Interviewer: Two protein chains are under discussion. The first is the target, acyl carrier protein, from a family that carries growing acyl chains during their synthesis. The second is an 86-residue minibinder, the starting point for every edit.

Target: MKPTHAQIVSGIVQLVREATADWDLDLEDLGPDSKLVADLCFSSVDFVHLVASVEMRYGRKLQFEKLLIRDGAYRTELTVGELAQFVDDEYDHESQGPRPA

Starting binder: SVNILINIIRDTMRYVSRVLVREASKSDELREILREFVELVRRFERAVREFRVVDSEEVRRKFEKLFSELVDIVIKIIQTQRRLRQ

Predicted structure:
Amino acid sequence: MKPTHAQIVSGIVQLVREATADWDLDLEDLGPDSKLVADLCFSSVDFVHLVASVEMRYGRKLQFEKLLIRDGAYRTELTVGELAQFVDDEYDHESQGPRPA
Amino acid sequence: SVNILINIIRDTMRYVSRVLVREASKSDELREILREFVELVRRFERAVREFRVVDSEEVRRKFEKLFSELVDIVIKIIQTQRRLRQ
């Protein structure tokens, strides 16, 4: 049973809020436009931990390396909304995974 | 550039190494994860050496696979730590 896009956005926001709860940040405006690095100060380790938490929440391997490589270029910044959109896009991909050749 | 992904992997491996060195004596499960992690590090080091010779699509895919496997190790550590806290 696939969650709706709004449920995914809400779930990602909750995971980000939990990840940053002890960071002495103003989370009043936390939402889809929040930037992981510029606004929330995520390190590489924080990002990997967030990715792990997302996969644990949804019980799926979501191939987040694809998110880091968009339009042939490696990304240095992501918003919460972009992360949620990626989860929404990749949700059904895992359920349709091809058999190894 | 793929250096962004390489740096994410390297930073995360340093973190995971510190966690496992501190905690592997606490359970056979953490020791097994440590053995898996050591093999992943060896594969990463080989991929870095290949990258220094040529930046090819094949080498880039190795880093993508290593990232994916590193996330799996982090999940295993989190789940094991939760069980041991009980």

Interviewer: Where do they meet?

Designer: On the target, the site takes in helix residues from Ser44 to Met56, then Phe64, Glu65 and Leu68, with Lys61, Ile69, Tyr74 and Arg75 in loops. The binder covers it with helices 1 and 3. Helix 1 runs along Ser44, Val45, Val48 and Tyr74. Helix 3 sets Phe67 among Phe47, Phe64, Glu65 and Leu68, and its Asp72 pairs with the oppositely charged Lys61. These structures are computed, and so are the verdicts on binding, which are scored from the modelled interfaces; nothing here is measured.

Interviewer: Trial 1 makes three edits: Val2 to Lys, Glu64 to Leu and Ile75 to Phe. Val2 rests on the target's Tyr74, Glu64 on Glu65 and Ile69, and Ile75 on Ala52 and Met56. Could the trio boost binding?

Designer: No, binding is predicted to stay level, so the starting design remains the running best. Lys2 only grazes Tyr74, Leu64 keeps both of its neighbors, and Phe75 trades Ala52 for Arg99 while holding Met56. Contacts are lost and gained in similar measure, which may be why little changes.

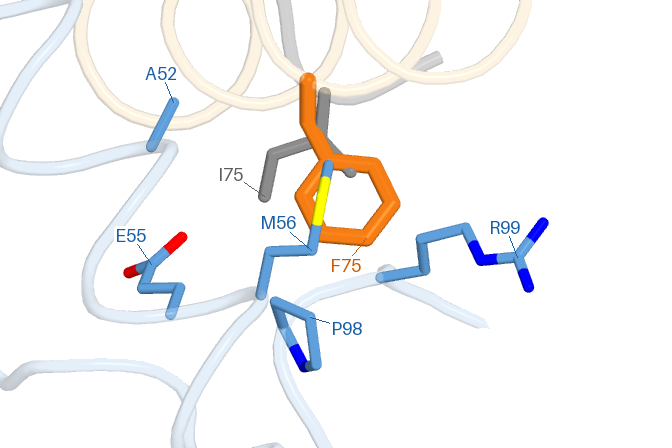
Ile75 to Phe in close-up: the old side chain is gray, the new one orange, and the target's Ala52, Glu55, Met56, Pro98 and Arg99 are blue. Here and below, any dashes link polar atoms that lie close in one sampled model; some don't hold up in repeat predictions, and the text doesn't count them.

Interviewer: Trial 2 is a single edit, Arg60 to His, at a helix 3 position that just brushes the target's Tyr74. Does this variant hold on more tightly?

Designer: Seemingly yes; it is predicted to bind better, and it becomes the running best. Yet His60 shows no lasting contact with the target in this model, so the contacts don't explain the gain.

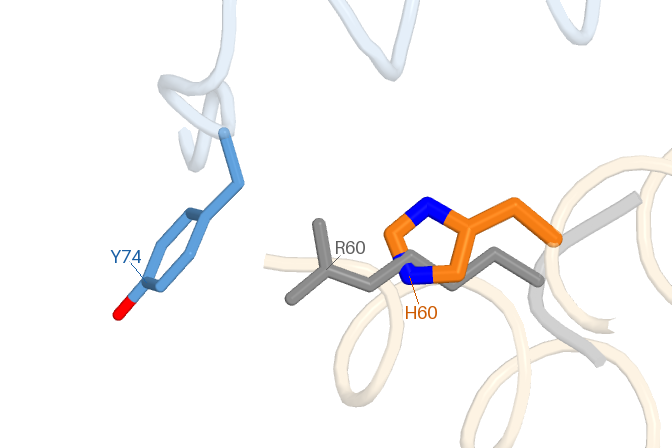
Arg60 to His, shown beside the target's Tyr74.

Interviewer: Trial 3 takes three helix 1 residues: Ile4 to Val, Asp11 to Ser and Tyr15 to Glu. Ile4 touches Tyr74, Asp11 touches Ser44, and Tyr15 lies against Val45. Do these edits weaken the interaction?

Designer: Yes, the predicted interaction is weaker, and the running best stands. Val4 still reaches Tyr74 and Glu15 still reaches Val45, but Ser11 only skims Ser44 and Val45. One plausible factor is Glu15, which sets a charge against a greasy valine, though the trial can't separate the three.

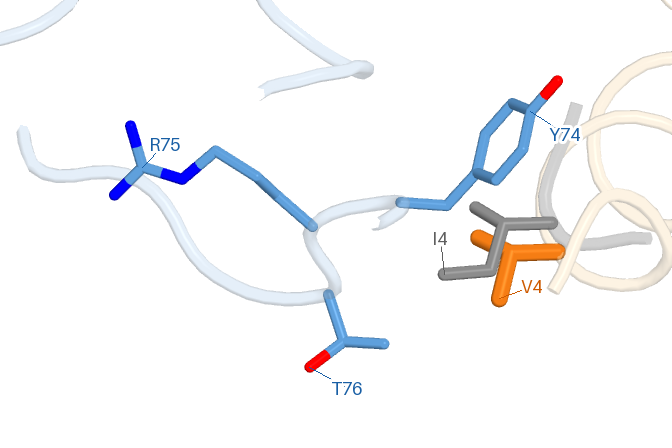
Ile4 to Val, with the target's Tyr74, Arg75 and Thr76.

Interviewer: Trial 4 is Leu5 to Ala. In the running best, Leu5 sits on helix 1 and lightly meets the target's Leu68. Does the edit impair binding?

Designer: Yes, binding is predicted to be badly impaired, and the edit is dropped. Ala5 touches Phe64, and the binder's Phe67 picks up Phe47, but neither makes up the difference. Alanine probably offers too little greasy surface here.

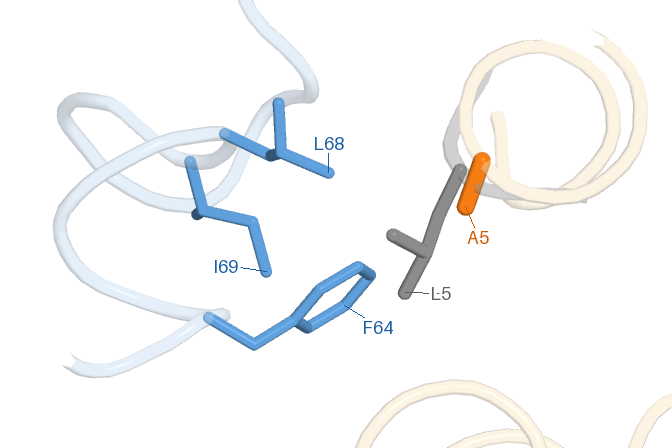
Leu5 to Ala, near the target's Phe64, Leu68 and Ile69.

Interviewer: Trial 5 is Gln79 to Ile, near the end of helix 3, where Gln79 has only a glancing contact with Met56. Could it boost binding?

Designer: No, predicted binding stays level, and Gln79 is kept. Ile79 has the same glancing contact with Met56. With so little touching before or after, a small effect is unsurprising.

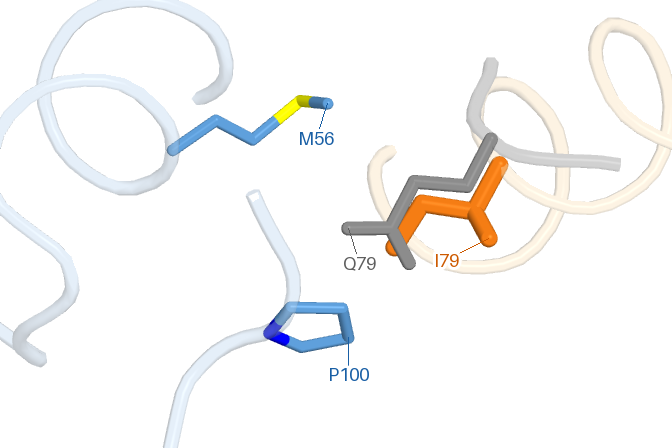
Gln79 to Ile, with the target's Met56 and Pro100.

Interviewer: Trial 6 is Ser68 to Asn. Ser68 hydrogen-bonds to the target's Lys61 twice over, through its backbone and through its side chain. Does the Asn variant hold on more tightly?

Designer: Seemingly not; its predicted grip loosens severely, and Ser68 stays. Asn68 turns to Glu65 and hydrogen-bonds there, while both bonds to Lys61 disappear. Elsewhere Asp11 bonds to Ser44 and Glu64 to Tyr74, but Val71 loses Ala52. The likeliest reason is the lost hold on Lys61, which the larger side chain doesn't restore.

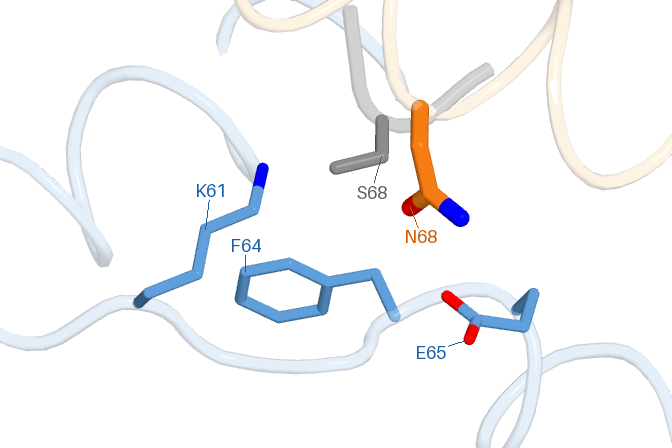
Ser68 to Asn, with the target's Lys61, Phe64 and Glu65.

Interviewer: Trial 7 combines Asp11 to Asn, Tyr15 to Met and Ile78 to Tyr. Asp11 touches Ser44, Tyr15 touches Val45, and Ile78 nestles against His49 and Met56. Does the set weaken the interaction?

Designer: Yes, by a wide margin in the predictions, and the running best is unchanged. The model can't place this variant on the target with any certainty, so its new contacts can't be read. Nor can the blame be assigned to one edit.

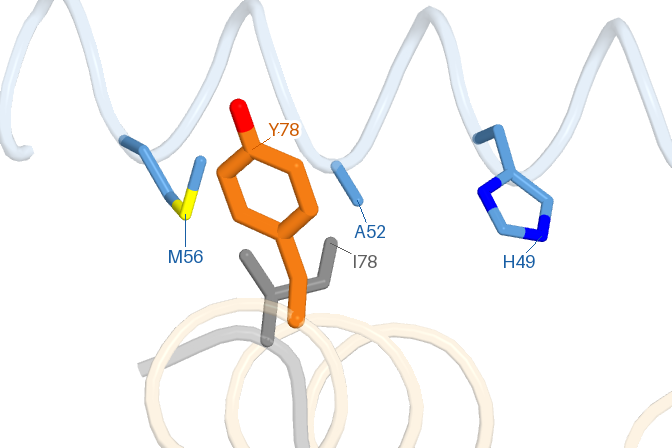
Ile78 to Tyr, with the target's His49, Ala52 and Met56.

Interviewer: Trial 8 is Phe67 to Ala, in the middle of helix 3. Phe67 lies against Phe64, Glu65 and Leu68. Does losing the ring impair binding?

Designer: Yes, the predicted loss is large, and Phe67 stays. Ala67 keeps only Phe64. Leu5 also gains Phe64, and the binder's Glu64 comes near the target's like-charged Glu65. The small side chain probably leaves much of this greasy patch uncovered.

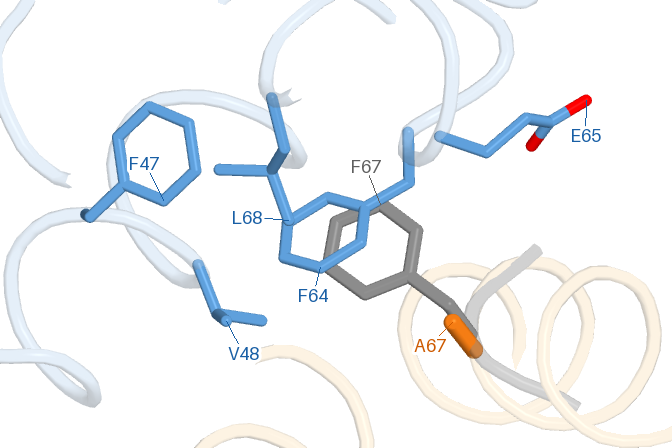
Phe67 to Ala, with the target's Phe47, Val48, Phe64, Glu65 and Leu68.

Interviewer: Trial 9 is Ile75 to Lys, which puts a charge where Ile75 meets Ala52 and Met56. Could it boost binding?

Designer: Yes, it is predicted to bind better, and Lys75 joins the running best. It still covers Ala52 and Met56, and adds a salt bridge to the target's Glu55. Gln79 also settles on Met56. The new pairing of opposite charges is the likely reason.

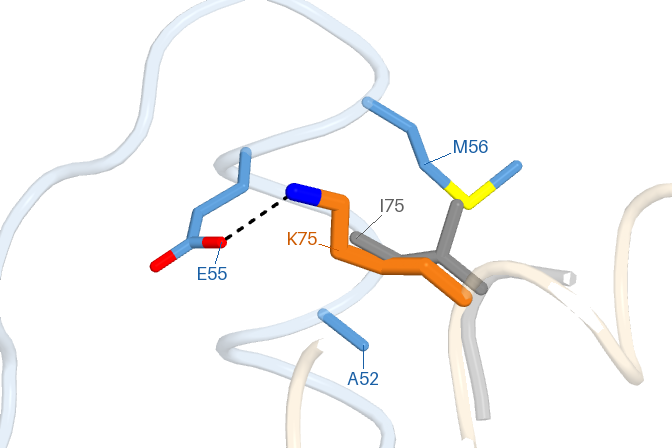
Ile75 to Lys, with the target's Ala52, Glu55 and Met56.

Interviewer: Trial 10 reverses that edit, Lys75 to Ile, and adds Ile4 to Phe and Gln79 to Glu. Lys75 has the contacts just described, Ile4 touches Tyr74, and Gln79 touches Met56. Does this variant hold on more tightly?

Designer: Seemingly not; its predicted grip loosens, and Lys75 stays. Ile75 keeps the three neighbors but not the salt bridge, Phe4 leaves Tyr74 for Arg75 and Thr76, and Glu79 merely brushes Met56. The lost charge pairing may contribute, but the edits came together.

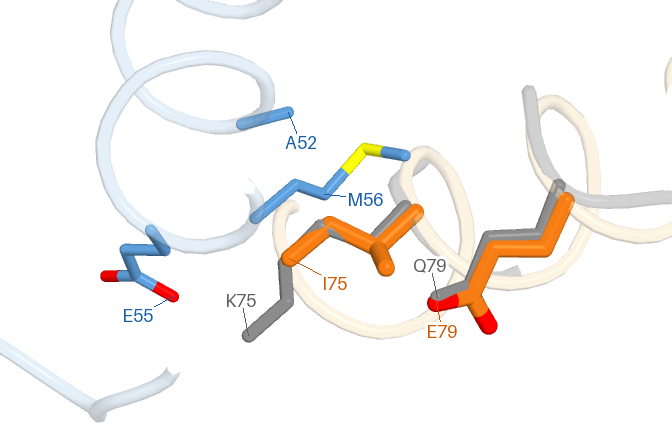
Lys75 to Ile and Gln79 to Glu, with the target's Ala52, Glu55 and Met56.

Interviewer: Trial 11 returns to Phe67, still set against Phe64, Glu65 and Leu68, and makes it Asp. Does that weaken the interaction?

Designer: Yes, predicted binding drops sharply, and Phe67 is kept. No reliable placement emerges for this variant, so there are no new contacts to trust. A negative charge probably suits neither the greasy residues nor Glu65.

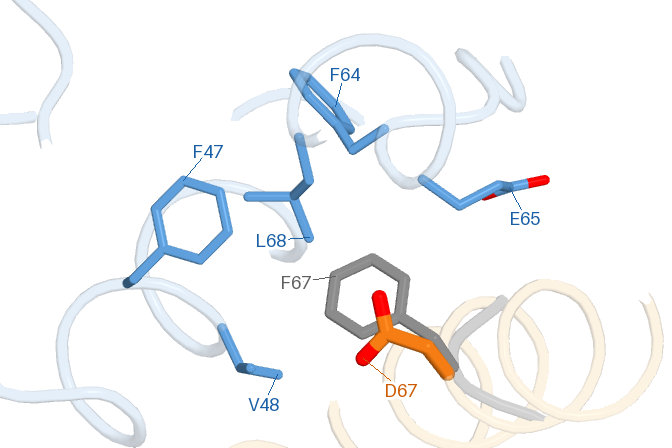
Phe67 to Asp, laid onto the earlier design's pose, with the target's Phe47, Val48, Phe64, Glu65 and Leu68.

Interviewer: Trial 12 is Asp72 to Pro. Asp72 forms a salt bridge with the target's Lys61, though it also sits near the like-charged Glu55. Does the edit impair binding?

Designer: Yes, severely, according to the predictions, so Asp72 remains. Pro72 scarcely meets Lys61, and Ser68 loses both of its hydrogen bonds there too. Losing the negative charge opposite Lys61 is a likely cause.

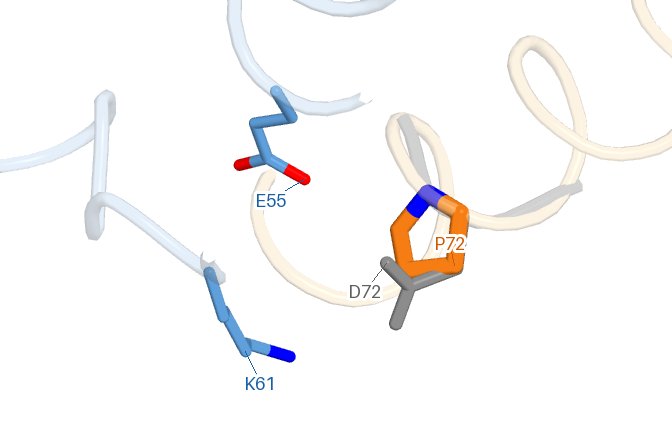
Asp72 to Pro, with the target's Glu55 and Lys61.

Interviewer: Trial 13 is Ile78 to Arg, alone this time. Ile78 touches His49 and Met56. Could Arg boost binding?

Designer: No, it is predicted to reduce binding greatly, and Ile78 stays. Arg78 does hydrogen-bond to the backbone of His49 and to Ser53, and Tyr15 gains a bond to His49. But Arg78 gives up Met56, and Val74 gives up Ala52. The new polar contacts probably don't repay the lost greasy ones.

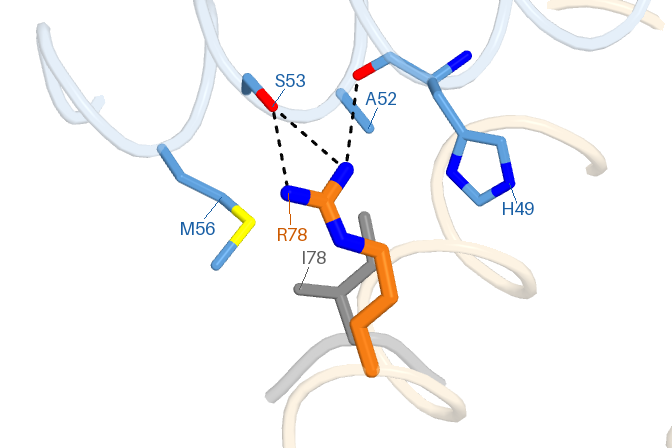
Ile78 to Arg, with the target's His49, Ala52, Ser53 and Met56.

Interviewer: Trial 14 is Ile4 to Pro, at the start of helix 1, where Ile4 touches Tyr74. Does this variant hold on more tightly?

Designer: Seemingly not; its predicted grip stays similar, and the running best keeps Ile4. Pro4 covers Tyr74 and Thr76, Asp11 bonds to Ser44, and Glu64 reaches Tyr74, while Gln79 loses Met56. Proline is still greasy enough to cover Tyr74, which may be why little is lost.

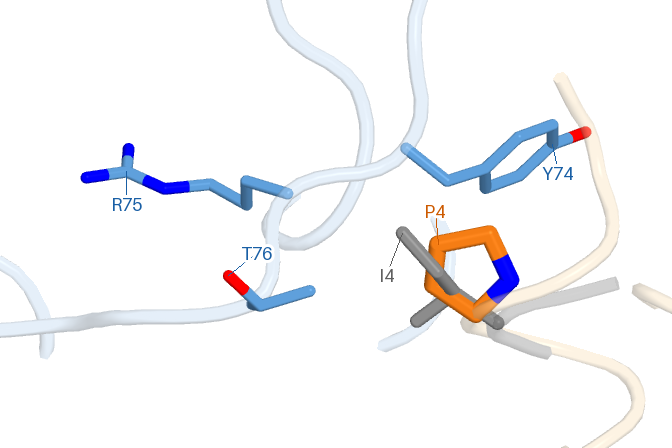
Ile4 to Pro on its own, with the target's Tyr74, Arg75 and Thr76.

Interviewer: Trial 15 is Asp11 to Glu, which lengthens a side chain that barely reaches Ser44 and Val45. Does it weaken the interaction?

Designer: No, the interaction is predicted to be essentially unaffected, and Asp11 stays. Glu11 has the same faint contacts and the same charge, which fits the flat result.

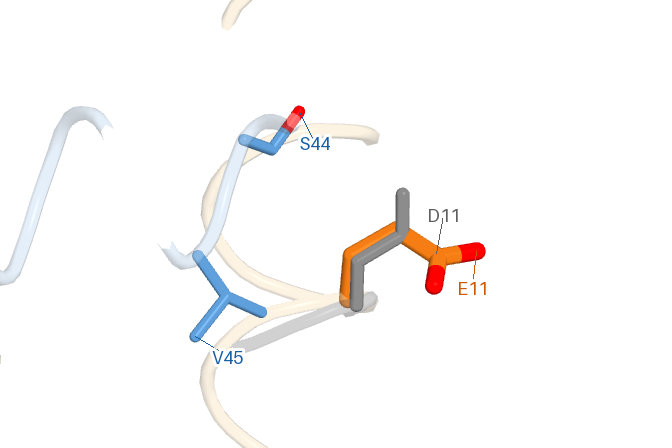
Asp11 to Glu on its own, with the target's Ser44 and Val45.

Interviewer: Trial 16 is Leu5 to Trp. Leu5 now leans on Tyr74. Does the much larger side chain impair binding?

Designer: Yes, predicted binding suffers heavily, and Leu5 stays. This happens even though Trp5 touches Glu65, Leu68, Ile69 and Tyr74, with a hydrogen bond to Tyr74, and His60 bonds to Tyr74 as well. The contacts don't explain the loss; Trp may simply be too bulky here.

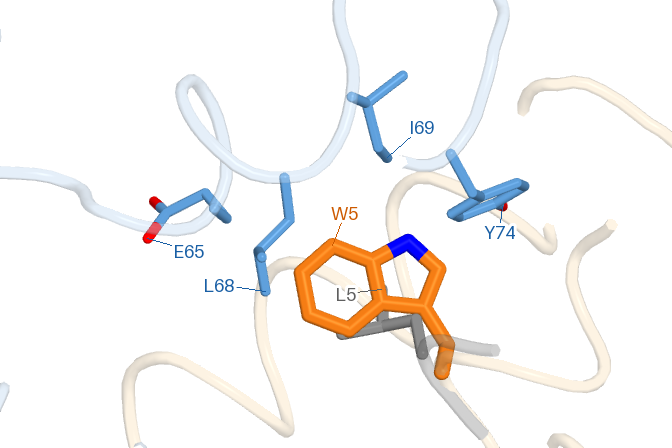
Leu5 to Trp, with the target's Glu65, Leu68, Ile69 and Tyr74.

Interviewer: Trial 17 is Ile8 to Gly, in helix 1. Ile8 covers Ser44 and Leu68. Could removing its side chain boost binding?

Designer: No, it likely reduces binding, by a plain margin in the predictions, and Ile8 stays. Gly8 just skims Ser44, although Phe67 gains Val48. The missing greasy side chain is the probable reason.

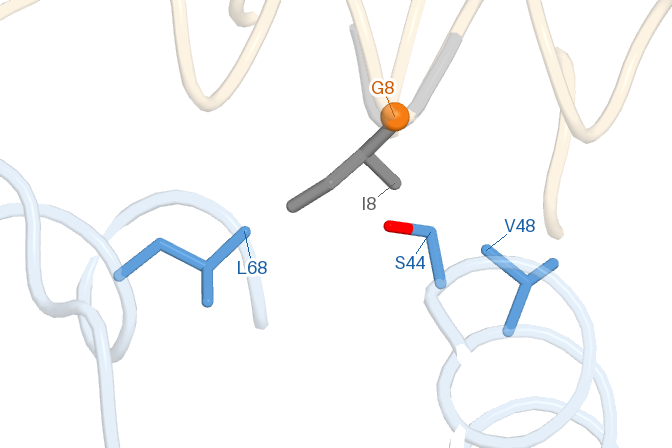
Ile8 to Gly, with the target's Ser44, Val48 and Leu68.

Interviewer: Trial 18 puts Ile4 to Pro and Asp11 to Glu together, with Phe37 to Asn. Ile4 touches Tyr74, Asp11 grazes Ser44 and Val45, and Phe37, on helix 2, has no lasting contact with the target. Does this variant hold on more tightly?

Designer: Seemingly yes; it is predicted to bind better, and all three edits enter the running best. Pro4 stays on Tyr74, Glu11 now hydrogen-bonds to Ser44, and Asn37 remains clear of the target. Asn3 replaces Val2 on Tyr74, and Leu5 gains Glu65, while Phe67 loses Leu68 and Lys75 comes near the like-charged Lys61. The first two edits were each level alone, so the gain may come from the combination or from Asn37, which is never tested alone.

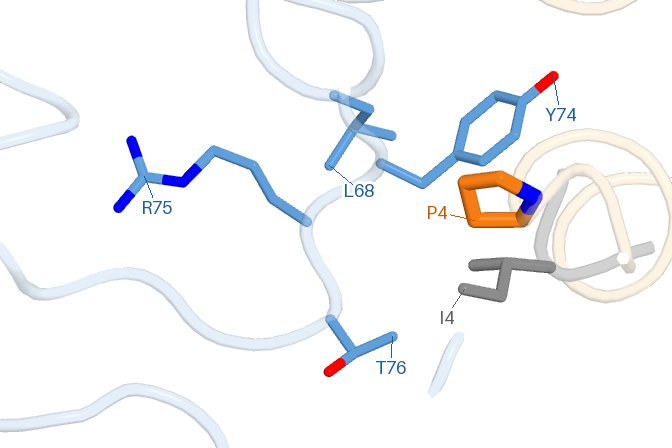
Ile4 to Pro within the three-edit variant, with the target's Leu68, Tyr74, Arg75 and Thr76.

Interviewer: Trial 19 makes Glu11 to Arg, Glu64 to Tyr and Asp72 to Ser. Glu11 bonds to Ser44, Glu64 touches Glu65, and Asp72 holds Lys61 while sitting near Glu55. Does the set weaken the interaction?

Designer: Yes, very markedly in the predictions, and none of it is kept. Arg11 still touches Ser44 without the hydrogen bond, Tyr64 covers Glu65 and Ile69, and Ser72 has no lasting contact. The missing salt bridge to Lys61 is a likely contributor, but the edits aren't separated.

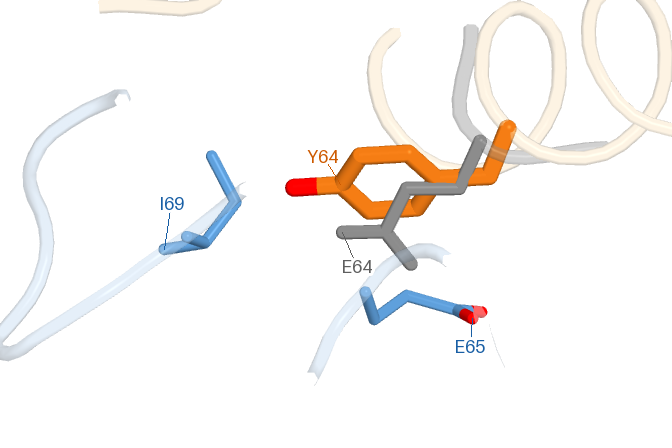
Glu64 to Tyr, with the target's Glu65 and Ile69.

Interviewer: Which design ends as the overall best?

Designer: The one from trial 18, carrying Ile4 to Pro, Asp11 to Glu, Phe37 to Asn, Arg60 to His and Ile75 to Lys. It is predicted to bind far better than the start. In its final model, His60 does hydrogen-bond to Tyr74.

Final binder: SVNPLINIIRETMRYVSRVLVREASKSDELREILRENVELVRRFERAVREFRVVDSEEVHRKFEKLFSELVDIVKKIIQTQRRLRQ

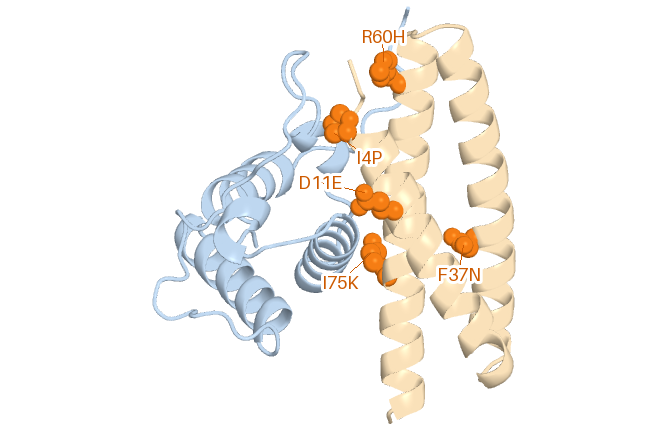
The whole final complex, with the target pale blue, the binder pale orange, and the side chains that differ from the start as orange spheres.

Interviewer: What does this target want from a binder?

Designer: The predictions favor a greasy core with well-placed charges around it. Position 67 needs a large aromatic such as Phe against the target's Phe47 and Phe64; Ala and Asp both fail badly. Position 5 favors mid-sized Leu, since Ala and Trp both lose heavily. Ile8 and Ile78 should stay greasy: Gly at 8 costs binding, and Arg at 78 costs more.

Around that core, keep Ser68 and Asp72 for Lys61, and Lys75 for Glu55. Avoid Asn at 68 and Pro at 72; Ser at 72 also fares badly, though only in a group. Position 4 tolerates Pro and position 11 tolerates Glu. His60 is favored for reasons the contacts leave open, and the share owed to Asn37 is unknown. Above all, extra contacts don't guarantee a better prediction, as Trp5 and Arg78 show.